# Mutating a nanobody against a PH domain-containing protein

Target, a PH domain-containing protein from Gnathostomata (possibly a single domain of it): MALVKSGSLWRQSSILRRWKKNWFDLWLDGTLVYYEDENRRQLEDCIHVKVNCINIKTGYECIEGLPPEQSSRECMLMIYLRDGSKLALSADSADDALAWKLAFLETKRNLIALKVMSFISQTEVNEHVSGE

Starting nanobody (VHH): QVQLQESGGGLVQAGGSLRLSCAASGTLSRFYSMGWYRQAPGKEREFVATILYNGLLVYADSVKGRFTISRDNAKNTVYLQMNSLKPEDTAVYYCAVKLRSNRDKRYWGQGTQVTVSS

The predicted pose of the binder on its target:
């Protein structure tokens, strides 16, 4: 199992909506695991984003909520989950927020490839039409 | 309020096995996750393994391949099968749960001692 991306992100808590810095590991199988810090001794939570993530918005697309006090909207990252919940995150830069988005999309690549092959065998070719 | 009762700890020789149980009080499963932490003397409590409501499993690197977590949803009980035990596994093992209503709060059991002799 390969680690796609690791690093610190600010995460907004679900009830109090306060920002906490956590250490995140994204695995190629789509498991997102996060801890209190980089020593990984205190698990906060984990999410199977490959199956449960239905949308990812970054930067100006994040119209909900406010970024952490010392940050900006361009650093924000919002992960929408199938159960209706959201994971609100803030990277240290707009470039890092984009890098995280691309890493999340990489974990979904195998599923997308299988869908394309299925459509090709039905003799109809469509590009990716469902927008974010 | 959540009440947690661990059992199954004890003394075992290196290379041996133990199975820990944690029964959670309550009616039906409202848990987001159930898992295990451990604390050795003089060290901070550290994560061991957890299972989420959807069956996703996470293990600490130090126990991968040796420990297996499982859950009986009807009984709100989580199990930790510990194989190939090492002296470094000696610790108090704590059951830990999160409710779906507040994923920022973790509830703890009182712990069960596991001692692995060389």
């Amino acid at each position: 199992m390969a680690l796609v991306k690791s690093g610190s992100l600010w995460r907004q808590s679900s009830i109090l909506r306060r920002w906490k810095k956590n250490w995140f590991d994204l695995w190629l199988d789509g498991t997102l695991v996060y801890y209190e810090d980089e020593n990984r001794r205190q698990l906060e939570d984990c999410i199977h984003v490959k199956v449960n993530c239905i949308n990812i918005k970054t930067g100006y697309e994040c119209i909900e909520g406010l970024p952490p006090e010392q940050s900006s909207r361009e650093c924000m990252l919002m992960i929408y989950l199938r159960d209706g919940s959201k994971l609100a995150l803030s990277a240290d830069s707009a470039d890092d927020a984009l890098a995280w988005k691309l890493a999340f999309l990489e974990t979904k690549r195998n599923l997308i490839a299988l869908k394309v092959m299925s459509f090709i065998s039905q003799t109809e070719v469509n590009e990716h039409v469902s927008g974010e | 309020q959540v009440q947690l009762q661990e059992s199954g700890g004890g003394l075992v020789q290196a290379g041996g096995s133990l199975r820990l149980s944690c029964a959670a009080s309550g009616t039906l499963s409202r848990f987001y996750s159930m898992g295990w932490y451990r604390q050795a003397p003089g060290k901070e409590r550290e994560f061991v393994a957890t299972i989420l409501y959807n069956g996703l499993l996470v293990y600490a690197d130090s126990v991968k391949g040796r420990f297996t977590i499982s859950r009986d949803n009807a009984k709100n009980t989580v199990y930790l099968q510990m194989n190939s035990l090492k002296p470094e596994d000696t610790a108090v093992y704590y059951c830990a749960v999160k409710l779906r209503s507040n994923r920022d709060k973790r509830y703890w059991g009182q712990g069960t001692q596991v001692t692995v002799s060389s």

The site centers on target residues R41 to H48, a loop running into a strand. This stretch offers backbone groups for hydrogen bonds, the acidic pair E44 and D45, and nonpolar surface at L43 and C46. In the starting design, the binder's framework meets the loop, CDR1 and CDR2 lie along the strand, and CDR3 spans from the acidic pair to the target's R11, S13, S14 and I15.

All structures and outcomes here are predicted by computation rather than measured. Numbering is sequential along each chain, not by an antibody scheme. Mutations are always in the binder, and each candidate is built on the running best and compared with it.

## K98E

K98E, in CDR3, is computed to be strongly unfavorable. The lysine donates a hydrogen bond to the backbone of target E44, whereas the glutamate version cannot be placed reliably on the target. A likely reason is repulsion, since the mutation puts a negative charge beside the target's acidic pair.

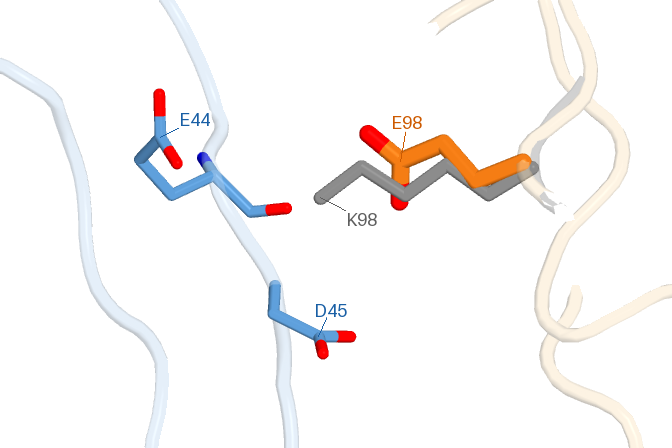
K98E overlaid on the earlier pose, with the old side chain in gray, the new one in orange and target E44 and D45 in blue. These views use one predicted model apiece and draw its polar contacts as dashes; the text counts only contacts that most of the models share.

## D104N

D104N, also in CDR3, is computed to be favorable and becomes the running best. Aspartate forms a salt bridge with target R11, rests against S13 and hydrogen-bonds to the S14 backbone. Asparagine makes only a hydrogen bond to S14, and binder E46 stops packing against target R41. These contacts do not explain the gain.

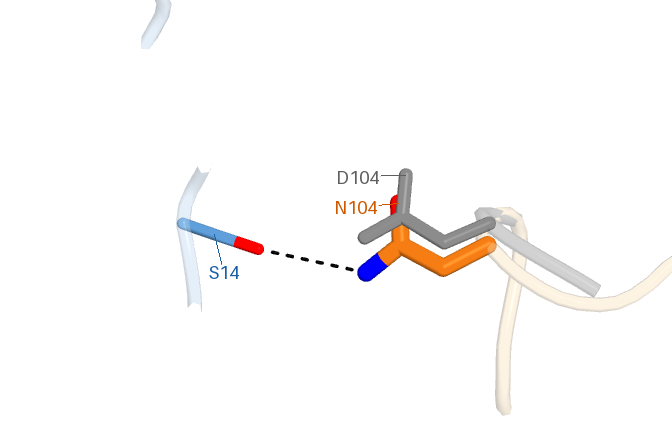
D104N near target S14, with the old binder overlaid on the new pose.

## Y32F

In CDR1, Y32F is computed to be highly unfavorable. Tyrosine hydrogen-bonds to the backbone of target C46, and with phenylalanine no dependable binding arrangement emerges. The two residues differ only by a hydroxyl, which suggests that this position needs a hydrogen-bond donor on its ring.

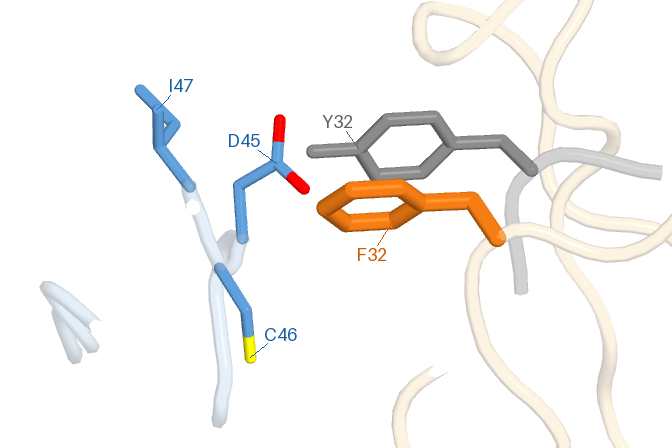
Y32F beside target D45, C46 and I47.

## L52T

The CDR2 mutation L52T is computed to be favorable, and it is carried forward with D104N. Leucine presses against target C46, which the smaller threonine only grazes. Binder L56 gains packing on target T31 and C46, although binder N54 loses a hydrogen bond to target H48. Trimming one side chain may give a neighbor room to settle against the strand.

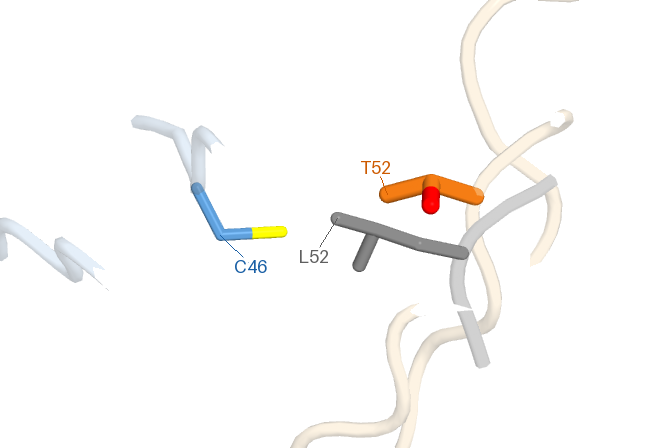
L52T next to target C46.

## L56F

L56F is computed to be strongly unfavorable. This CDR2 leucine fits across target T31, C46, I47 and H48. Phenylalanine keeps only H48 from that set and reaches target D29 instead, while binder T52 picks up packing on C46. The rigid ring probably matches this patch less well than a branched aliphatic side chain.

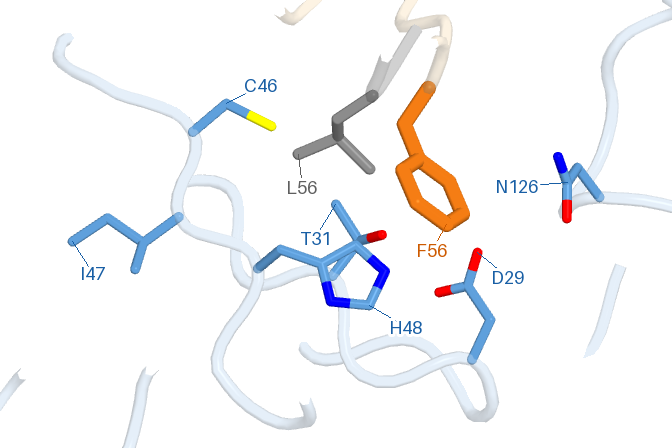
L56F among target D29, T31, C46, I47 and H48.

## Y32W+L56A+N102Q

Together, Y32W+L56A+N102Q are computed to be neutral, so the running best stays. Tryptophan, also a donor, preserves the bond to the target's C46 backbone and adds a hydrogen bond to D45 and packing on I47. Alanine at 56 retains only target H48, and neither residue at CDR3 position 102 makes a lasting contact.

Binder T52, Y53 and N54 gain contacts with target C46, H48 and N52, respectively. Gains may offset the lost leucine packing, but the individual effects cannot be separated.

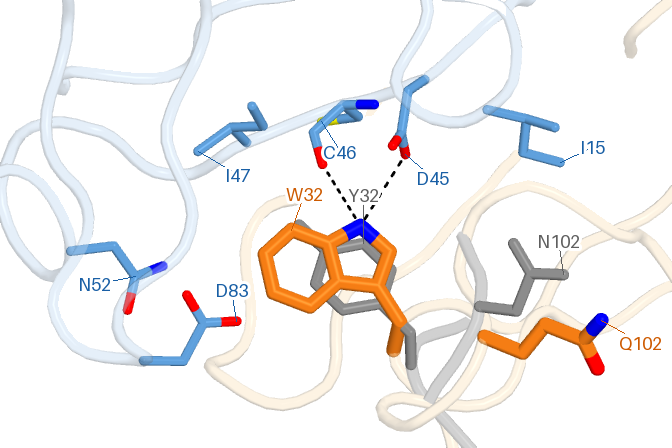
Y32W and N102Q with target I15, D45, C46, I47 and N52.

## L99R

For L99R, the computed effect is neutral, and the candidate is set aside. Neither leucine nor arginine at this CDR3 position engages the target consistently, which may be why such a large change in chemistry is tolerated.

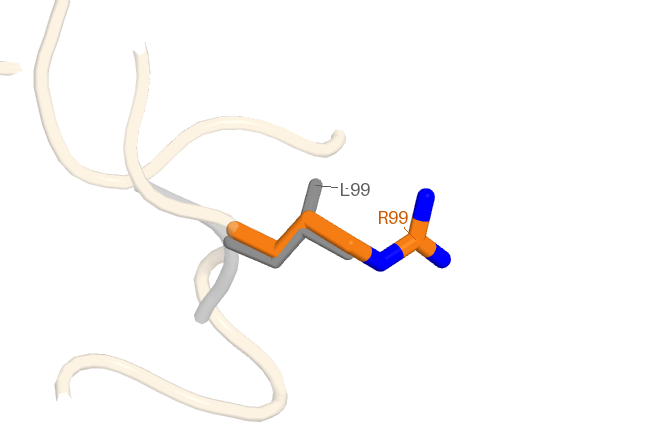
L99R, with no target residue near enough to draw.

## V58I+N104E+K105P

V58I+N104E+K105P is computed to be very unfavorable. In the running best, CDR2's V58 sits against target V33 and C46, binder N104 hydrogen-bonds to target S14 and leans on I15, and binder K105 has no stable partner. The candidate yields no trustworthy pose. Isoleucine might crowd its patch or proline might distort CDR3, but no single mutation can be blamed.

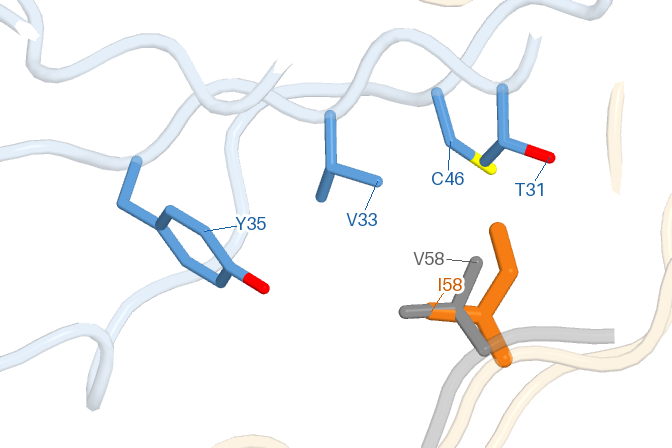
V58I overlaid on the earlier pose, near target T31, V33, Y35 and C46.

## N102F

N102F is computed to make little difference and is not kept. Asparagine has no persistent contact, while phenylalanine lies against target I15. An added hydrophobic contact does not necessarily improve a design.

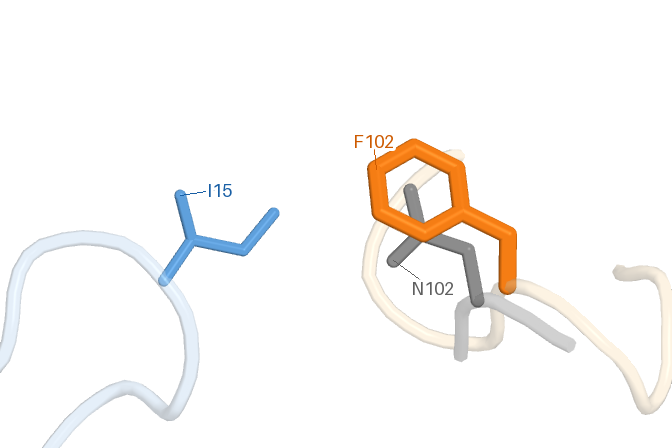
N102F beside target I15.

## R103F

R103F, in CDR3, is computed to be strongly unfavorable. Arginine forms a salt bridge with target D45 and lies along I47, and with phenylalanine the binder's placement becomes uncertain. A ring can offer nonpolar surface but cannot pair with a carboxylate, so the missing charge is a plausible cause.

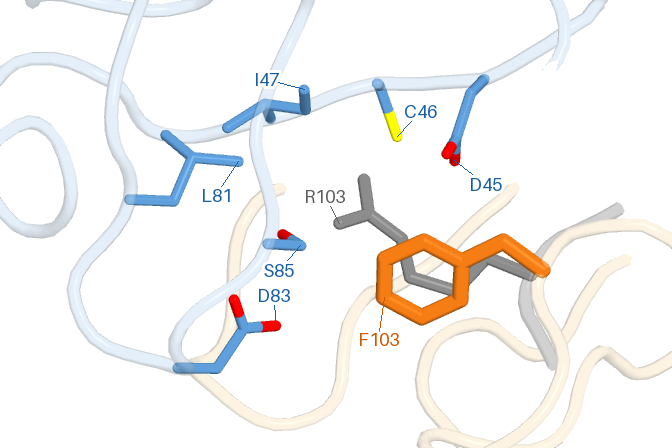
R103F overlaid on the earlier pose, near target D45, I47, L81 and D83.

## R103Y

At the same position, R103Y is also computed to be highly unfavorable. Tyrosine replaces neither arginine's salt bridge nor its packing. Binder K98 loses its own salt bridge to target D45, while binder Y32 gains a hydrogen bond and packing there. Neutral partners appear to be a poor substitute for positive charge around this aspartate.

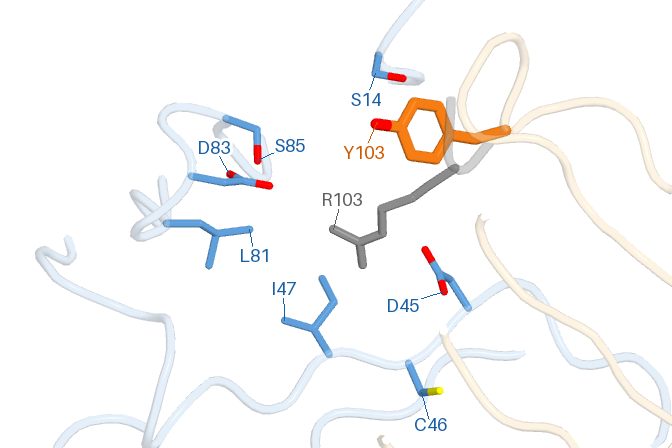
R103Y with target S14, D45, I47, L81 and D83.

## Y53S+N54M+V58P

The CDR2 combination Y53S+N54M+V58P is computed to be unfavorable by a wide margin. Binder Y53 and N54 only brush target N52, with N54 also skimming H48, and their replacements hold no regular contact. Proline at 58 keeps target C46 but loses V33. Target D45 again trades its salt bridge with binder K98 for contacts with binder Y32. Either loss could matter, as could proline's constraint on the backbone.

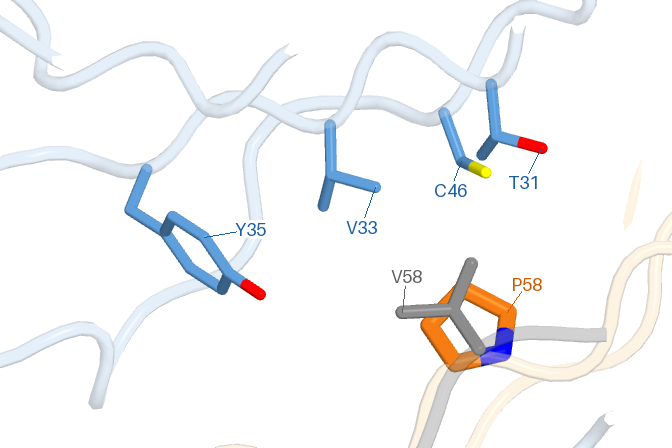
V58P facing target T31, V33, Y35 and C46.

## N54L

N54L is computed to be unfavorable. Asparagine lightly touches target H48 and N52, whereas leucine packs against H48. The added packing does not account for the decline, though a polar side chain may suit this edge of the site better.

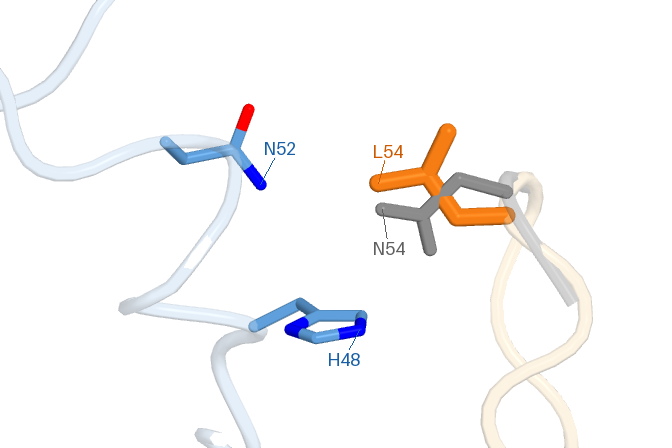
N54L near target H48 and N52.

## V58S

With V58S, the computed effect is strongly unfavorable. Valine covers target V33 and C46, and the serine candidate finds no convincing pose. Serine is smaller and polar, so this single mutation suggests that position 58 needs nonpolar bulk.

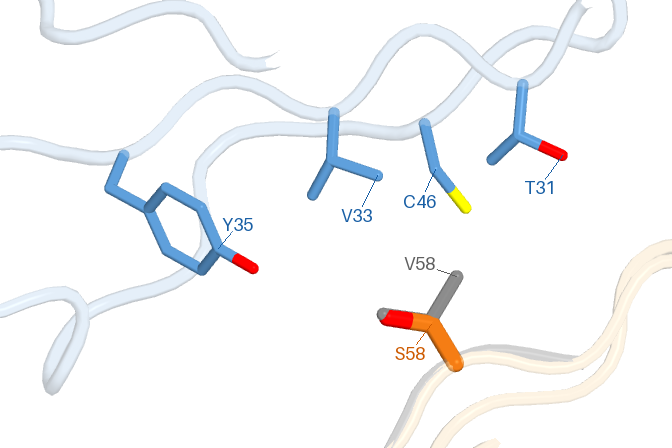
V58S overlaid on the earlier pose, by target T31, V33, Y35 and C46.

## R30S+L99R+N104E

R30S+L99R+N104E is computed to be favorable, and all three mutations join L52T in the running best. Position 30, in CDR1, and position 99 make no sustained contact before or after. Where asparagine at 104 meets only target S14 and I15, glutamate forms a salt bridge with R11, packs along S13, S14 and I15, and hydrogen-bonds to the S14 backbone. It also comes close to the like charge of target E44.

Glutamate's extra length may let it serve both the target's R11 and the adjoining loop better than the original aspartate. That makes N104E a plausible contributor, especially as L99R alone is neutral, but no candidate isolates it. Its earlier appearance with V58I and K105P shows how much an outcome can depend on accompanying mutations.

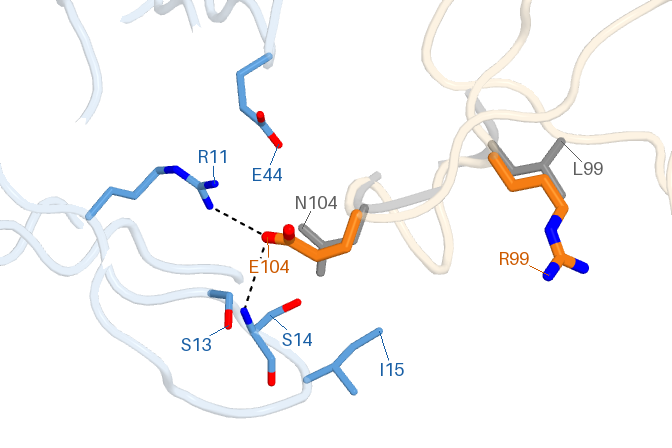
N104E and L99R with target R11, S13, S14, I15 and E44.

## V58Y

V58Y is computed to be neutral, and valine stays. Tyrosine keeps target V33, gives up C46, and adds packing on T31 and L43 and a hydrogen bond to W27. Binder Y37 gains packing on target Q42. Meanwhile, binder Y32 switches from the target's C46 backbone to D45, and binder K98 loses its salt bridge. A large ring seems to fit here, with gains and losses roughly canceling.

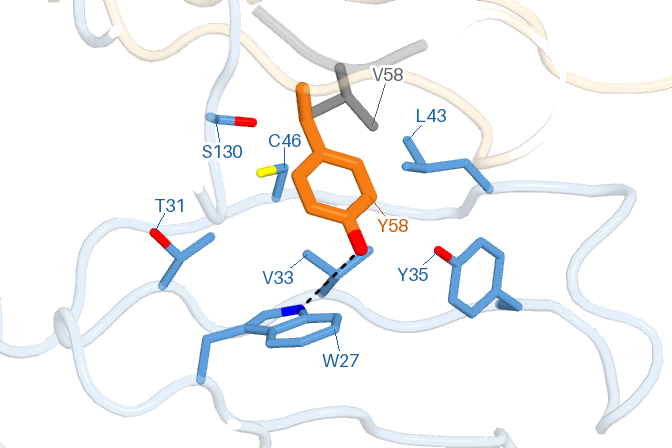
V58Y among target W27, T31, V33, L43 and C46.

## N54Y+N102F+R103T

Combined, N54Y+N102F+R103T are computed to be very unfavorable. Position 54 exchanges a faint touch on target N52 for packing on H48, position 102 grazes target S14 instead of I15, and threonine at 103 loses the salt bridge to target D45. The binder shifts, and its E104 loses hold of target S14 and I15. Removing the arginine is the likeliest cause, given the single mutations at 103, though the other changes may contribute.

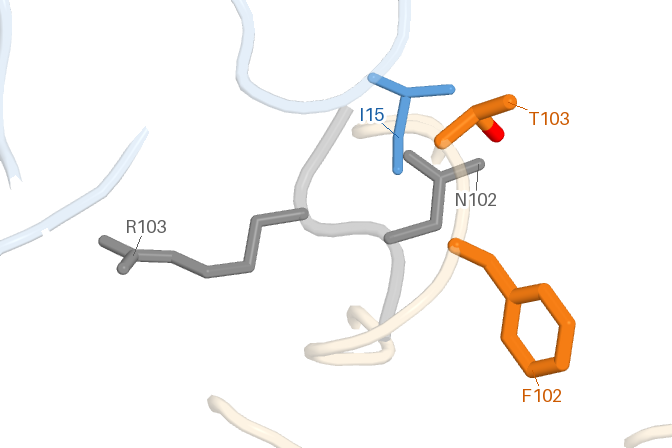
N102F and R103T near target I15, with the old binder overlaid on the new pose.

## N54D+K98Y+E104K

N54D+K98Y+E104K is computed to be strongly unfavorable. Position 54 remains at the fringe of the interface. Tyrosine at 98 merely skims target L43 and E44, giving up lysine's backbone hydrogen bond to E44 and salt bridge to D45. Lysine at 104 keeps only target I15, and binder T50 loses its packing on target L43. Two charge pairs vanish at once, a probable cause that cannot be assigned to one mutation.

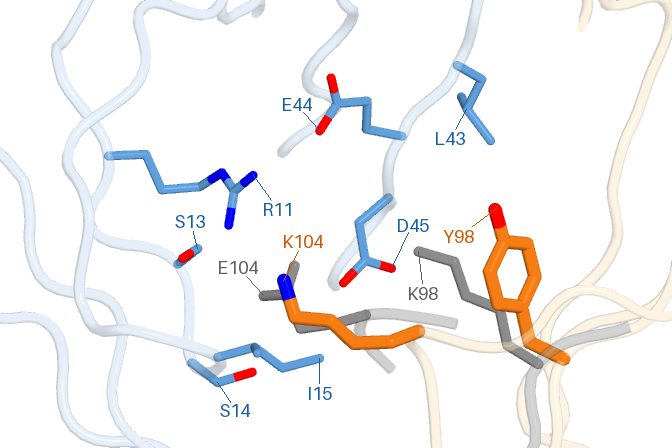
E104K and K98Y with target R11, I15, L43, E44 and D45.

## The resulting design

The overall best carries R30S+L52T+L99R+D104E relative to the start. It is computed to be far more favorable than the starting nanobody, and its interface is predicted with confidence.

Final sequence: QVQLQESGGGLVQAGGSLRLSCAASGTLSSFYSMGWYRQAPGKEREFVATITYNGLLVYADSVKGRFTISRDNAKNTVYLQMNSLKPEDTAVYYCAVKRRSNREKRYWGQGTQVTVSS

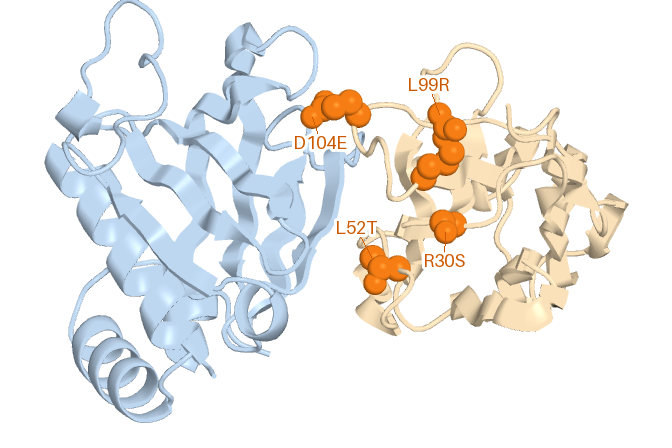
The whole final complex, with the target in pale blue, the binder in pale orange and the side chains that differ from the start as orange spheres.

## What this target wants from a binder

The predictions favor positive charge facing the target's acidic pair. Binder K98 and R103 both form salt bridges with target D45, while binder K98 and R106 hydrogen-bond to the neighboring backbone. At binder position 104, the best design uses glutamate to reach target R11 and S13 to I15, although neutral asparagine also serves.

Along the strand, the predictions favor an aromatic hydrogen-bond donor at binder position 32, leucine at 56, threonine over leucine at 52, and nonpolar bulk at 58, from either valine or tyrosine. Binder Y37, R45, F47 and T50 hold the target's R41 to L43 loop, but no alternatives are tested there.

Changes to avoid are removing the positive charge at binder position 98 or 103, dropping the donor at 32, and placing phenylalanine at 56, serine at 58 or leucine at 54. Positions 99 and 102 tolerate the single mutations tried, with no predicted gain in binding.